Q: The target is a thioredoxin-like fold domain-containing protein.

Target sequence: MKKIEVLGTGCKKCTVTAEQITTIAKELGTDVEVTKVTDPQIIMQYQVMSTPAVAVNGKLAHSGGIPDRKKIEAILKA

Starting nanobody, numbered sequentially along the chain: QVQLQESGGGLVQAGGSLRLSCAASGRDFSILYMGWYRQAPGKERELVATIINSGRIIYADSVRGRFTIARDNAKNTVYLQMNSLNPEDTAVYYCNAFIHDYDDGSDTLYWGQGTQVTVSS

The predicted pose of the binder on its target:
């Protein structure tokens, strides 16, 4: 089971990202736990340049906006 | 956008102290979340301390009890007081600012150019 964190203090873009990751993981049969992280001091620890961003098992995998489907599939395969 | 200028770095003997300053401009300081990071030669940049506008502070375990972060909103400045320095604290220290854009819903992290701290044995 992959632990996926969606990073960002803005709820709408982070909510969209979390929903898309959950939906695509279900389509691919990947077992995931998706959590939204909104605490700015936790987000700063990841050193992202901009949000929304995505971490997998505590390691940053994506930043700079809502990931497209191809990026989400790549995140799920990592 | 946000401009950050660090100062206060230098050479200090082990056991000594330094105070770093970071002046911020370009945006309302009261909405900035501020932090200090460092990068030692050959290592990845790591968090040292953060302080948000409410005053909540987080420290890395390696500096807890020795370093103190503070902000002075009247001077648009964040400080890092470094006590009981050892050679492992040698690094370039970077100030950063984190800001939420309520119109865009995104967050952006800005970095200063860094200031060198060298702790001799």
């Amino acid at each position: 089971m992959k632990k996926i964190e969606v990073l960002g203090t803005g709820c709408k873009k982070c909510t969209v990202t979390a929903e898309q990751i959950t939906t695509i993981a279900k389509e691919l049969g990947t077992d995931v736990e998706v959590t939204k992280v909104t605490d700015p001091q936790i987000i700063m620890q990841y050193q992202v340049m901009s949000t929304p961003a995505v971490a997998v098992n505590g390691k940053l995998a994506h930043s700079g906006g809502i990931p497209d489907r191809k990026k989400i599939e790549a995140i799920l395969k990592a | 956008q946000v401009q950050l200028q660090e100062s206060g770095g230098g050479l200090v003997q082990a056991g000594g102290s330094l105070r770093l300053s970071c002046a911020a401009s370009g945006r309302d300081f009261s909405i900035l979340y501020m932090g200090w990071y460092r990068q030692a030669p050959g290592k990845e940049r790591e968090l040292v301390a953060t302080i948000i506008n409410s005053g909540r502070i987080i420290y890395a375990d390696s500096v807890r009890g020795r370093f103190t972060i503070a902000r002075d909103n009247a001077k648009n400045t964040v400080y890092l007081q470094m006590n009981s320095l050892n050679p492992e604290d040698t690094a370039v220290y970077y100030c950063n600012a984190f800001i939420h854009d309520y119109d865009d819903g995104s967050d952006t992290l800005y970095w200063g150019q860094g200031t060198q701290v060298t702790v001799s044995s």

A: Every structure and outcome here is computed, so the rankings reflect predicted interfaces rather than measured affinities.

Q: With the starting nanobody as the reference, what does R56E/D107T do?

A: It ranks lower, and the model cannot place it reliably. In the reference, CDR2's R56 forms a salt bridge with target D39 and hydrogen bonds to target Q41, while CDR3's D107 hydrogen bonds to target T9 and T51. Glutamate could repel D39, and threonine lacks aspartate's charged acceptor group, so either swap may be responsible.

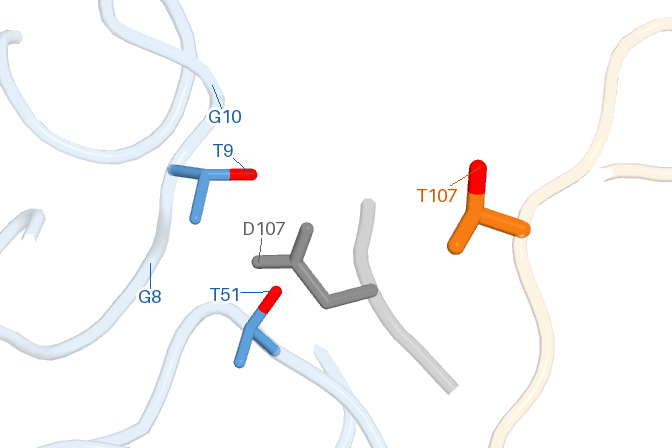
D107T, laid onto the earlier pose, near target T9 and T51, with the old side chain gray, the new one orange and target residues blue. Throughout, dashed lines are the polar contacts of just the one model drawn; a bond that most other predictions lack is treated as absent in the text.

Q: What about G35S/D104N?

A: The modelled interface deteriorates, leaving no dependable pose. G35 in CDR1 only grazes target M44, and D104 in CDR3 meets target K13 through a backbone hydrogen bond and a salt bridge. Serine might crowd its surroundings and asparagine removes the charge, but the effects cannot be separated.

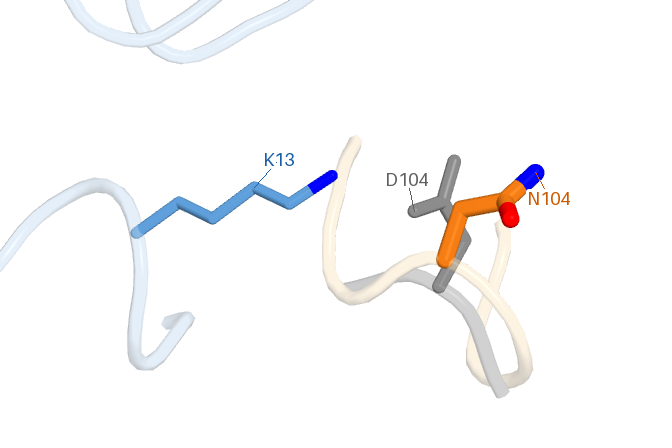
D104N beside target K13.

Q: How does F98I/D104P/D107N fare?

A: These CDR3 swaps are predicted to be harmful, and the placement becomes uncertain. The reference's F98 rests against target T9, P40, I43 and M44, a patch that isoleucine may cover less fully. Proline constrains the backbone near target K13, and asparagine removes the charge facing target T9 and T51.

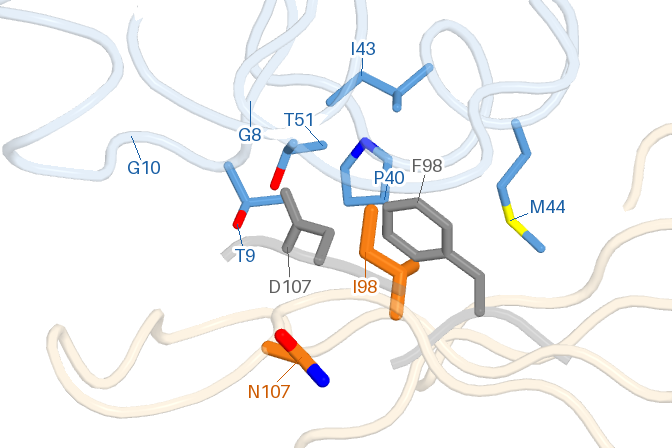
F98I/D107N with target T9, P40, I43, M44 and T51.

Q: And I52N/D107H/T108Y?

A: This variant ranks lower, with no trustworthy binding geometry. Asparagine makes CDR2's nonpolar contact with target Q41 polar. Histidine puts a ring among D107's hydrogen bonds, and tyrosine adds bulk where T108 just brushes target M49 and S50. Those neighbouring rings may not fit.

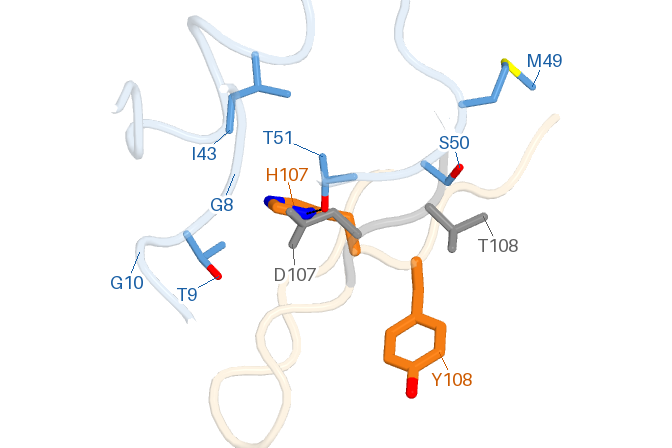
D107H/T108Y near target T9, M49, S50 and T51.

Q: What follows from F98Y/S106G/L109Y?

A: The combination is expected to hurt, and its pose is unresolved. In CDR3, L109 lies against target Q47, V48 and M49, pairing backbones with M49. Tyrosine might disturb that fit, while at 98 it brings a hydroxyl to a mostly nonpolar patch. S106 hardly meets target T51, though glycine could loosen the loop.

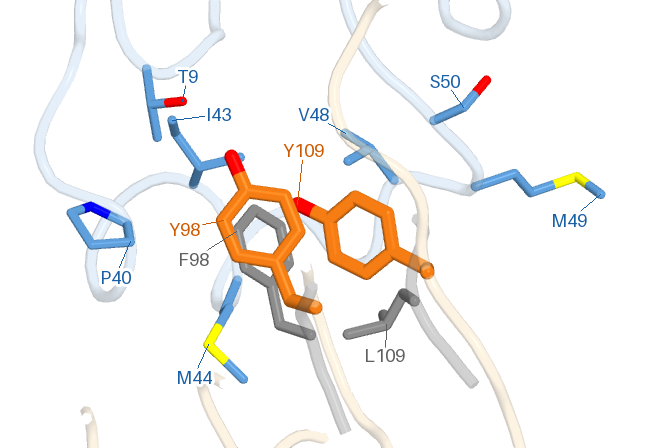
L109Y/F98Y with target P40, I43, M44, V48 and M49.

Q: How does Y33V/T50L/I58S compare?

A: It ranks below the reference and cannot be positioned with confidence. CDR1's Y33 covers target P40 and M44. In CDR2, T50 touches M44 and hydrogen bonds to target Q41, which the binder's I58 also contacts. Shrinking two side chains and removing threonine's hydroxyl plausibly weakens the fit around this target helix.

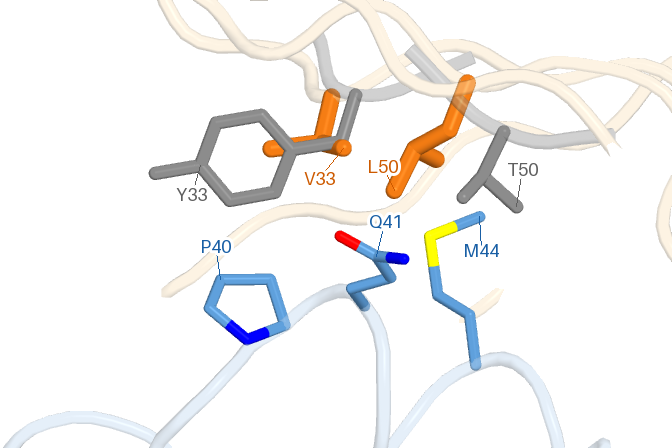
T50L/Y33V near target P40, Q41 and M44.

Q: What happens with L32I/I52L?

A: The modelled interface improves greatly, and this becomes the reference. CDR1's L32 has no consistent target contact, whereas I32 sits against target T9 and P40. L52 keeps the contact with target Q41 and adds P40.

The pose shifts too. Binder F98 gains target V48, binder Y33 leaves P40, and framework Y37 loses its links to target M44 and Q47. Both swaps only change side-chain branching, which suggests a better shape match around P40, although neither can be credited alone.

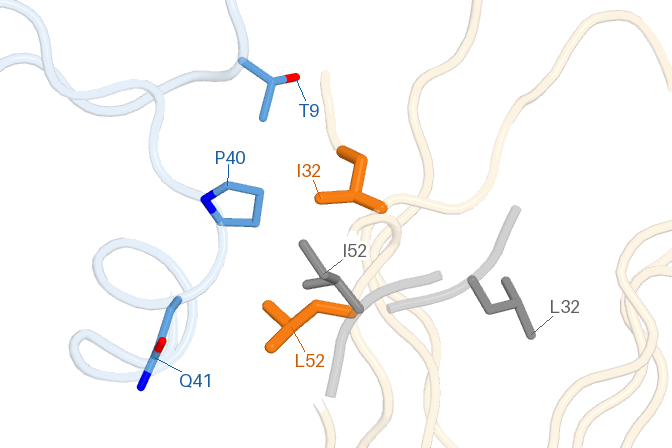
I52L/L32I around target T9, P40 and Q41.

Q: What does Y33F/L52G do to that reference?

A: It ranks much lower. F33 still touches target M44 as tyrosine does, but G52 has no side chain to cover target P40 and Q41. Binder F98 also loses target V48, and binder D104 loses its backbone hydrogen bond to target K13. The gap at 52 is the likelier cause, though the missing hydroxyl may matter.

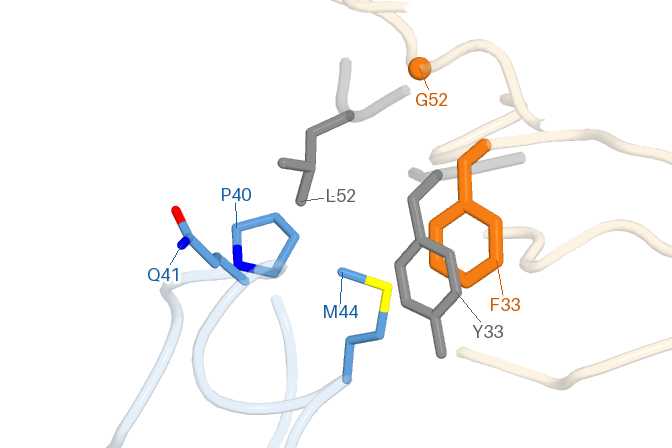
Y33F/L52G with target P40, Q41 and M44.

Q: And Y33R/F98L/L109Y?

A: This set is predicted to be very harmful, with no reliable arrangement of the complex. Arginine brings charge to the binder's contact with target M44. Leucine replaces the ring against target I43 and V48, and tyrosine enlarges the residue paired with target M49. Any of these could upset the nonpolar fit.

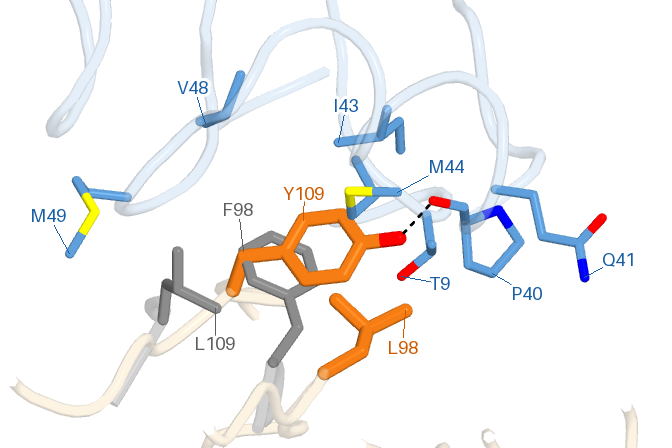
L109Y/F98L near target I43, V48 and M49.

Q: Where does Y33H/F98L/D104F land?

A: It ranks lower. H33 touches target P40 instead of M44, and L98 meets target P40, I43 and M44 instead of I43 and V48. F104 keeps the backbone hydrogen bond to target K13. As the pose shifts, framework Y37 and R45 regain target contacts, but binder I32 loses target T9 and P40. The framework contacts seem a poor exchange.

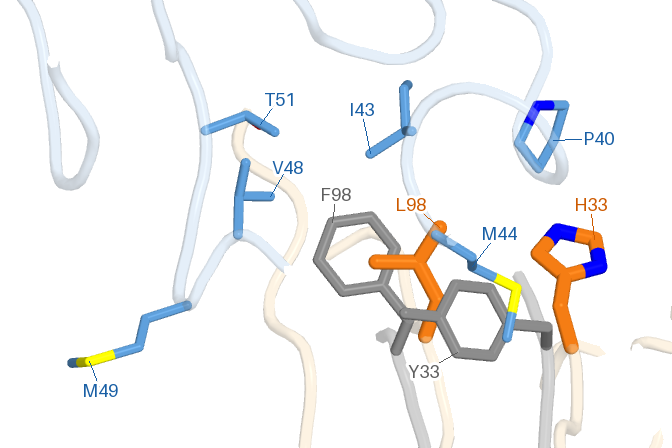
F98L/Y33H with target P40, I43, M44 and V48.

Q: What about F98L/L109Y alone?

A: The modelled interface deteriorates sharply and the placement is again uncertain, even with binder Y33 intact. Because F98L retains a pose in the previous trial, suspicion falls on tyrosine at 109, which may disrupt the backbone pairing with target M49. That remains an inference.

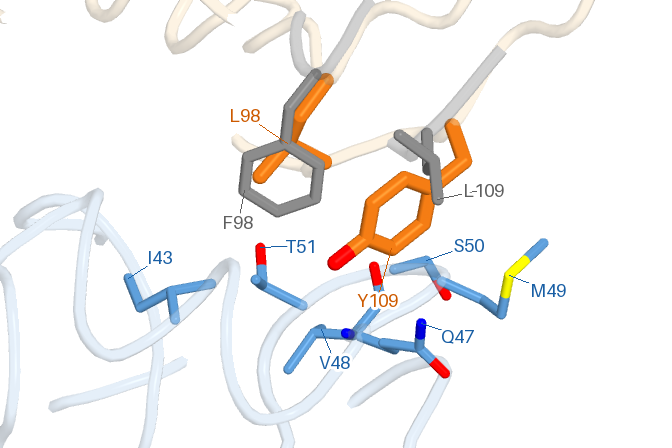
L109Y/F98L, laid onto the earlier pose, near target I43, V48 and M49.

Q: How does Y33D/L52Y/S106G turn out?

A: It is expected to hurt considerably, and no convincing pose emerges. Aspartate places a charge by nonpolar target M44, and tyrosine may be too large for leucine's place against target P40 and Q41. Glycine removes a side chain that only skims target K13 and T51.

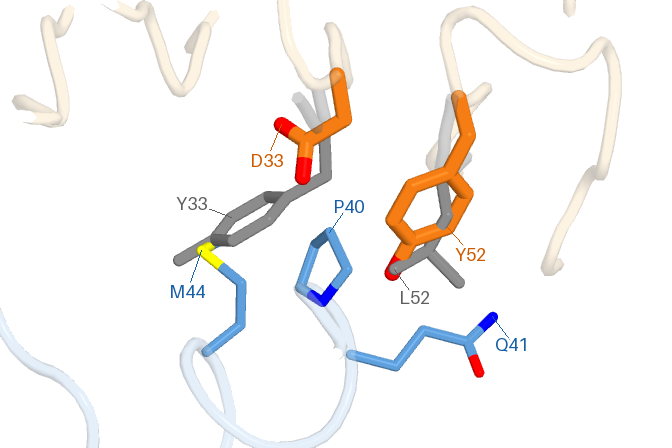
L52Y/Y33D beside target P40, Q41 and M44.

Q: What is the effect of Y102H/G105D?

A: These CDR3 swaps are predicted to be helpful and are carried into the reference. Neither residue at 102 makes lasting target contact. G105 merely grazes target C11, while D105 lies against target G10 and hydrogen bonds to the backbone of target K12. Aspartate suits exposed backbone NH groups and nearby lysines, so it probably drives the gain, though it is not tested alone.

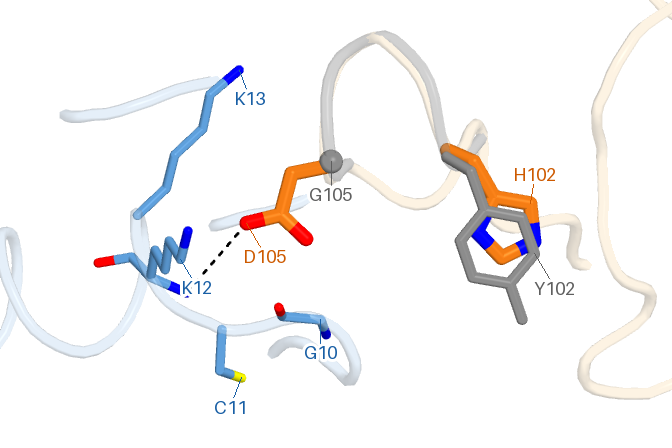
G105D/Y102H near target G10, C11, K12 and K13.

Q: And F98R/D107N?

A: The variant ranks far lower and lacks a credible pose. Arginine puts a charge where phenylalanine meets nonpolar target I43 and V48. Asparagine keeps roughly D107's shape but turns an acceptor into a donor, which could break the network with target T9 and T51.

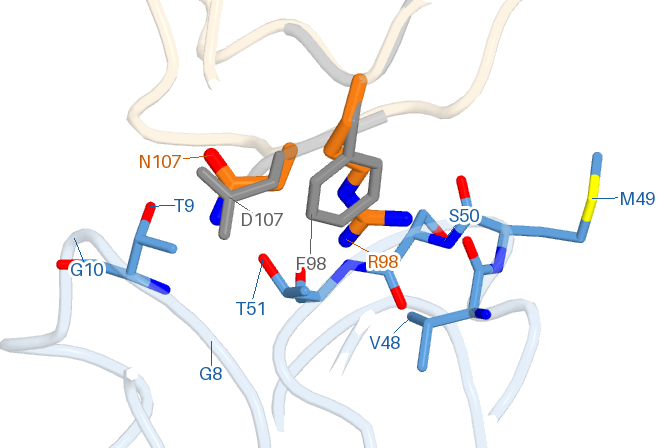
D107N/F98R, laid onto the earlier pose, near target T9, V48 and T51.

Q: What comes of F98I/S106L/T108S?

A: The modelled interface deteriorates badly, with the binder's position left in doubt. S106 has only a glancing contact with target T51, as does T108 with target M49 and S50. Losing the ring against target I43 and V48 is the more visible cost, but those other swaps flank binder D107 and could unsettle it.

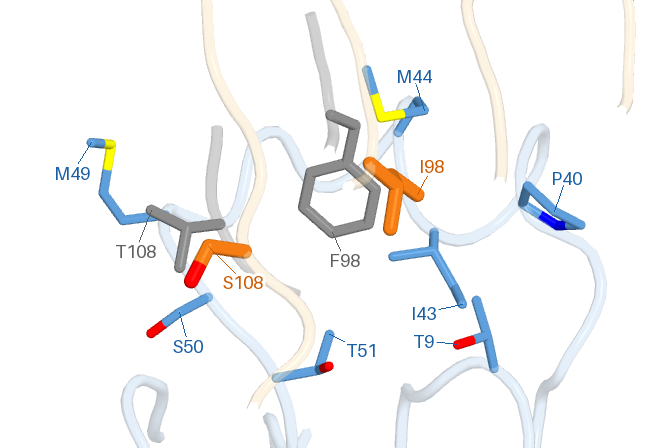
F98I/T108S with target I43, M49, S50 and T51.

Q: How about D105P/D107G?

A: This pair is predicted to be strongly harmful, and the complex cannot be modelled confidently. It removes the side chains that hydrogen bond to the target's K12 backbone and to its T9 and T51. Proline and glycine may also reshape CDR3.

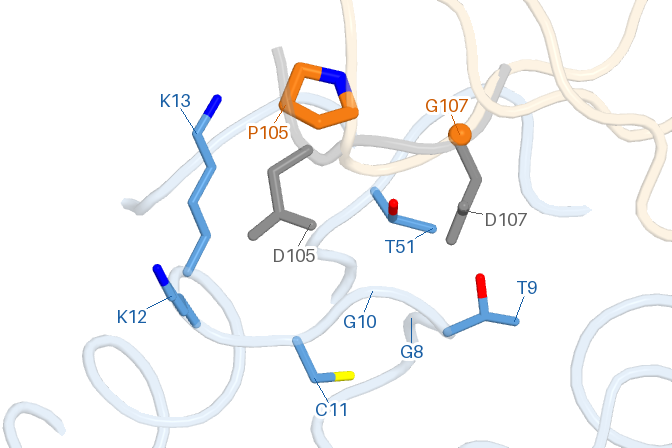
D107G/D105P, laid onto the earlier pose, near target T9, G10, K12 and T51.

Q: What does Y33V/D107L give?

A: It ranks much lower. L107 keeps its backbone bonds to target T51 and still touches target T9, but aspartate's side-chain hydrogen bonds vanish. V33 reaches target P40 and Q41 as well as M44 in a shifted pose. Binder Y37 and T50 gain contacts, while binder I32 loses T9, L52 loses P40 and D104 loses its backbone bond to target K13. Backbone pairing at 107 appears insufficient, although Y33V may share the blame.

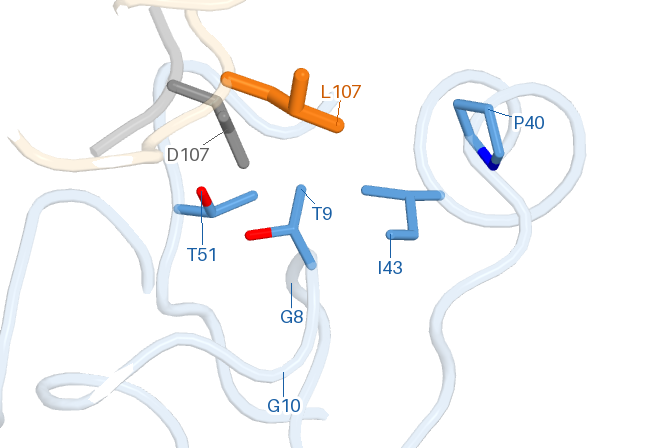
D107L near target G8, T9, G10 and T51.

Q: And H100F/D104N/T108V?

A: The modelled interface improves, so these swaps join the reference. CDR3's H100 scarcely reaches target T9 and G10, whereas F100 rests against target C11, a good partner for a nonpolar ring. N104 gives up a salt bridge with target K13 but keeps the backbone hydrogen bond. V108, like threonine, only brushes target M49 and S50.

Binder D105 gains contact with target K12 and K13, including a hydrogen bond to the K13 backbone, while binder F98 loses target V48. A closer fit along target C11 to K13 may explain the gain. D104N also appears in a lower-ranked trial with G35S, so it cannot be called helpful by itself.

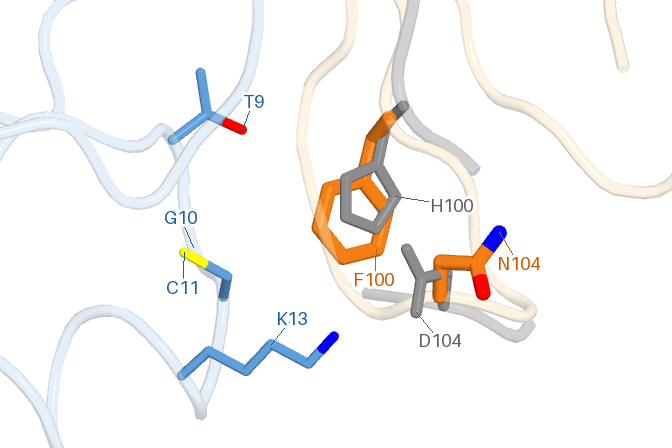
H100F/D104N with target T9, G10, C11 and K13.

Q: Which design is best overall?

A: The one carrying L32I/I52L/H100F/Y102H/D104N/G105D/T108V ranks far above the start and has a confidently predicted interface.

Its sequence is: QVQLQESGGGLVQAGGSLRLSCAASGRDFSIIYMGWYRQAPGKERELVATILNSGRIIYADSVRGRFTIARDNAKNTVYLQMNSLNPEDTAVYYCNAFIFDHDNDSDVLYWGQGTQVTVSS

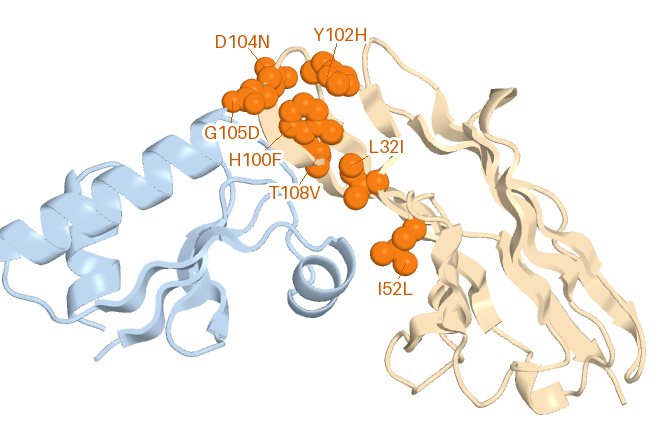
The whole final complex, with the target pale blue, the binder pale orange and side chains that differ from the start as orange spheres.

Q: What does this target want from a binder?

A: The predictions favor nonpolar cover around the target's P40 to M44 helix. Binder I32 and L52 supply aliphatic side chains at target P40, and the rings of binder Y33 and F98 meet target M44 and I43. Binder T50 adds contact with M44, while binder R56 and I58 engage target Q41.

They also favor a CDR3 held by hydrogen bonds: aspartate at 107 for target T9 and T51, aspartate at 105 for the target's K12 and K13 backbone, and leucine at 109 pairing backbones with target M49. Phenylalanine at 100 covers target C11. The salt bridge from binder 104 and the framework contacts of binder Y37 appear dispensable.

The changes to avoid are replacing binder Y33, F98 or D107, putting tyrosine at 109, and making 52 polar, aromatic or glycine. Every variant with one of these ranks lower, though each carries other swaps, so the evidence against any single one is indirect.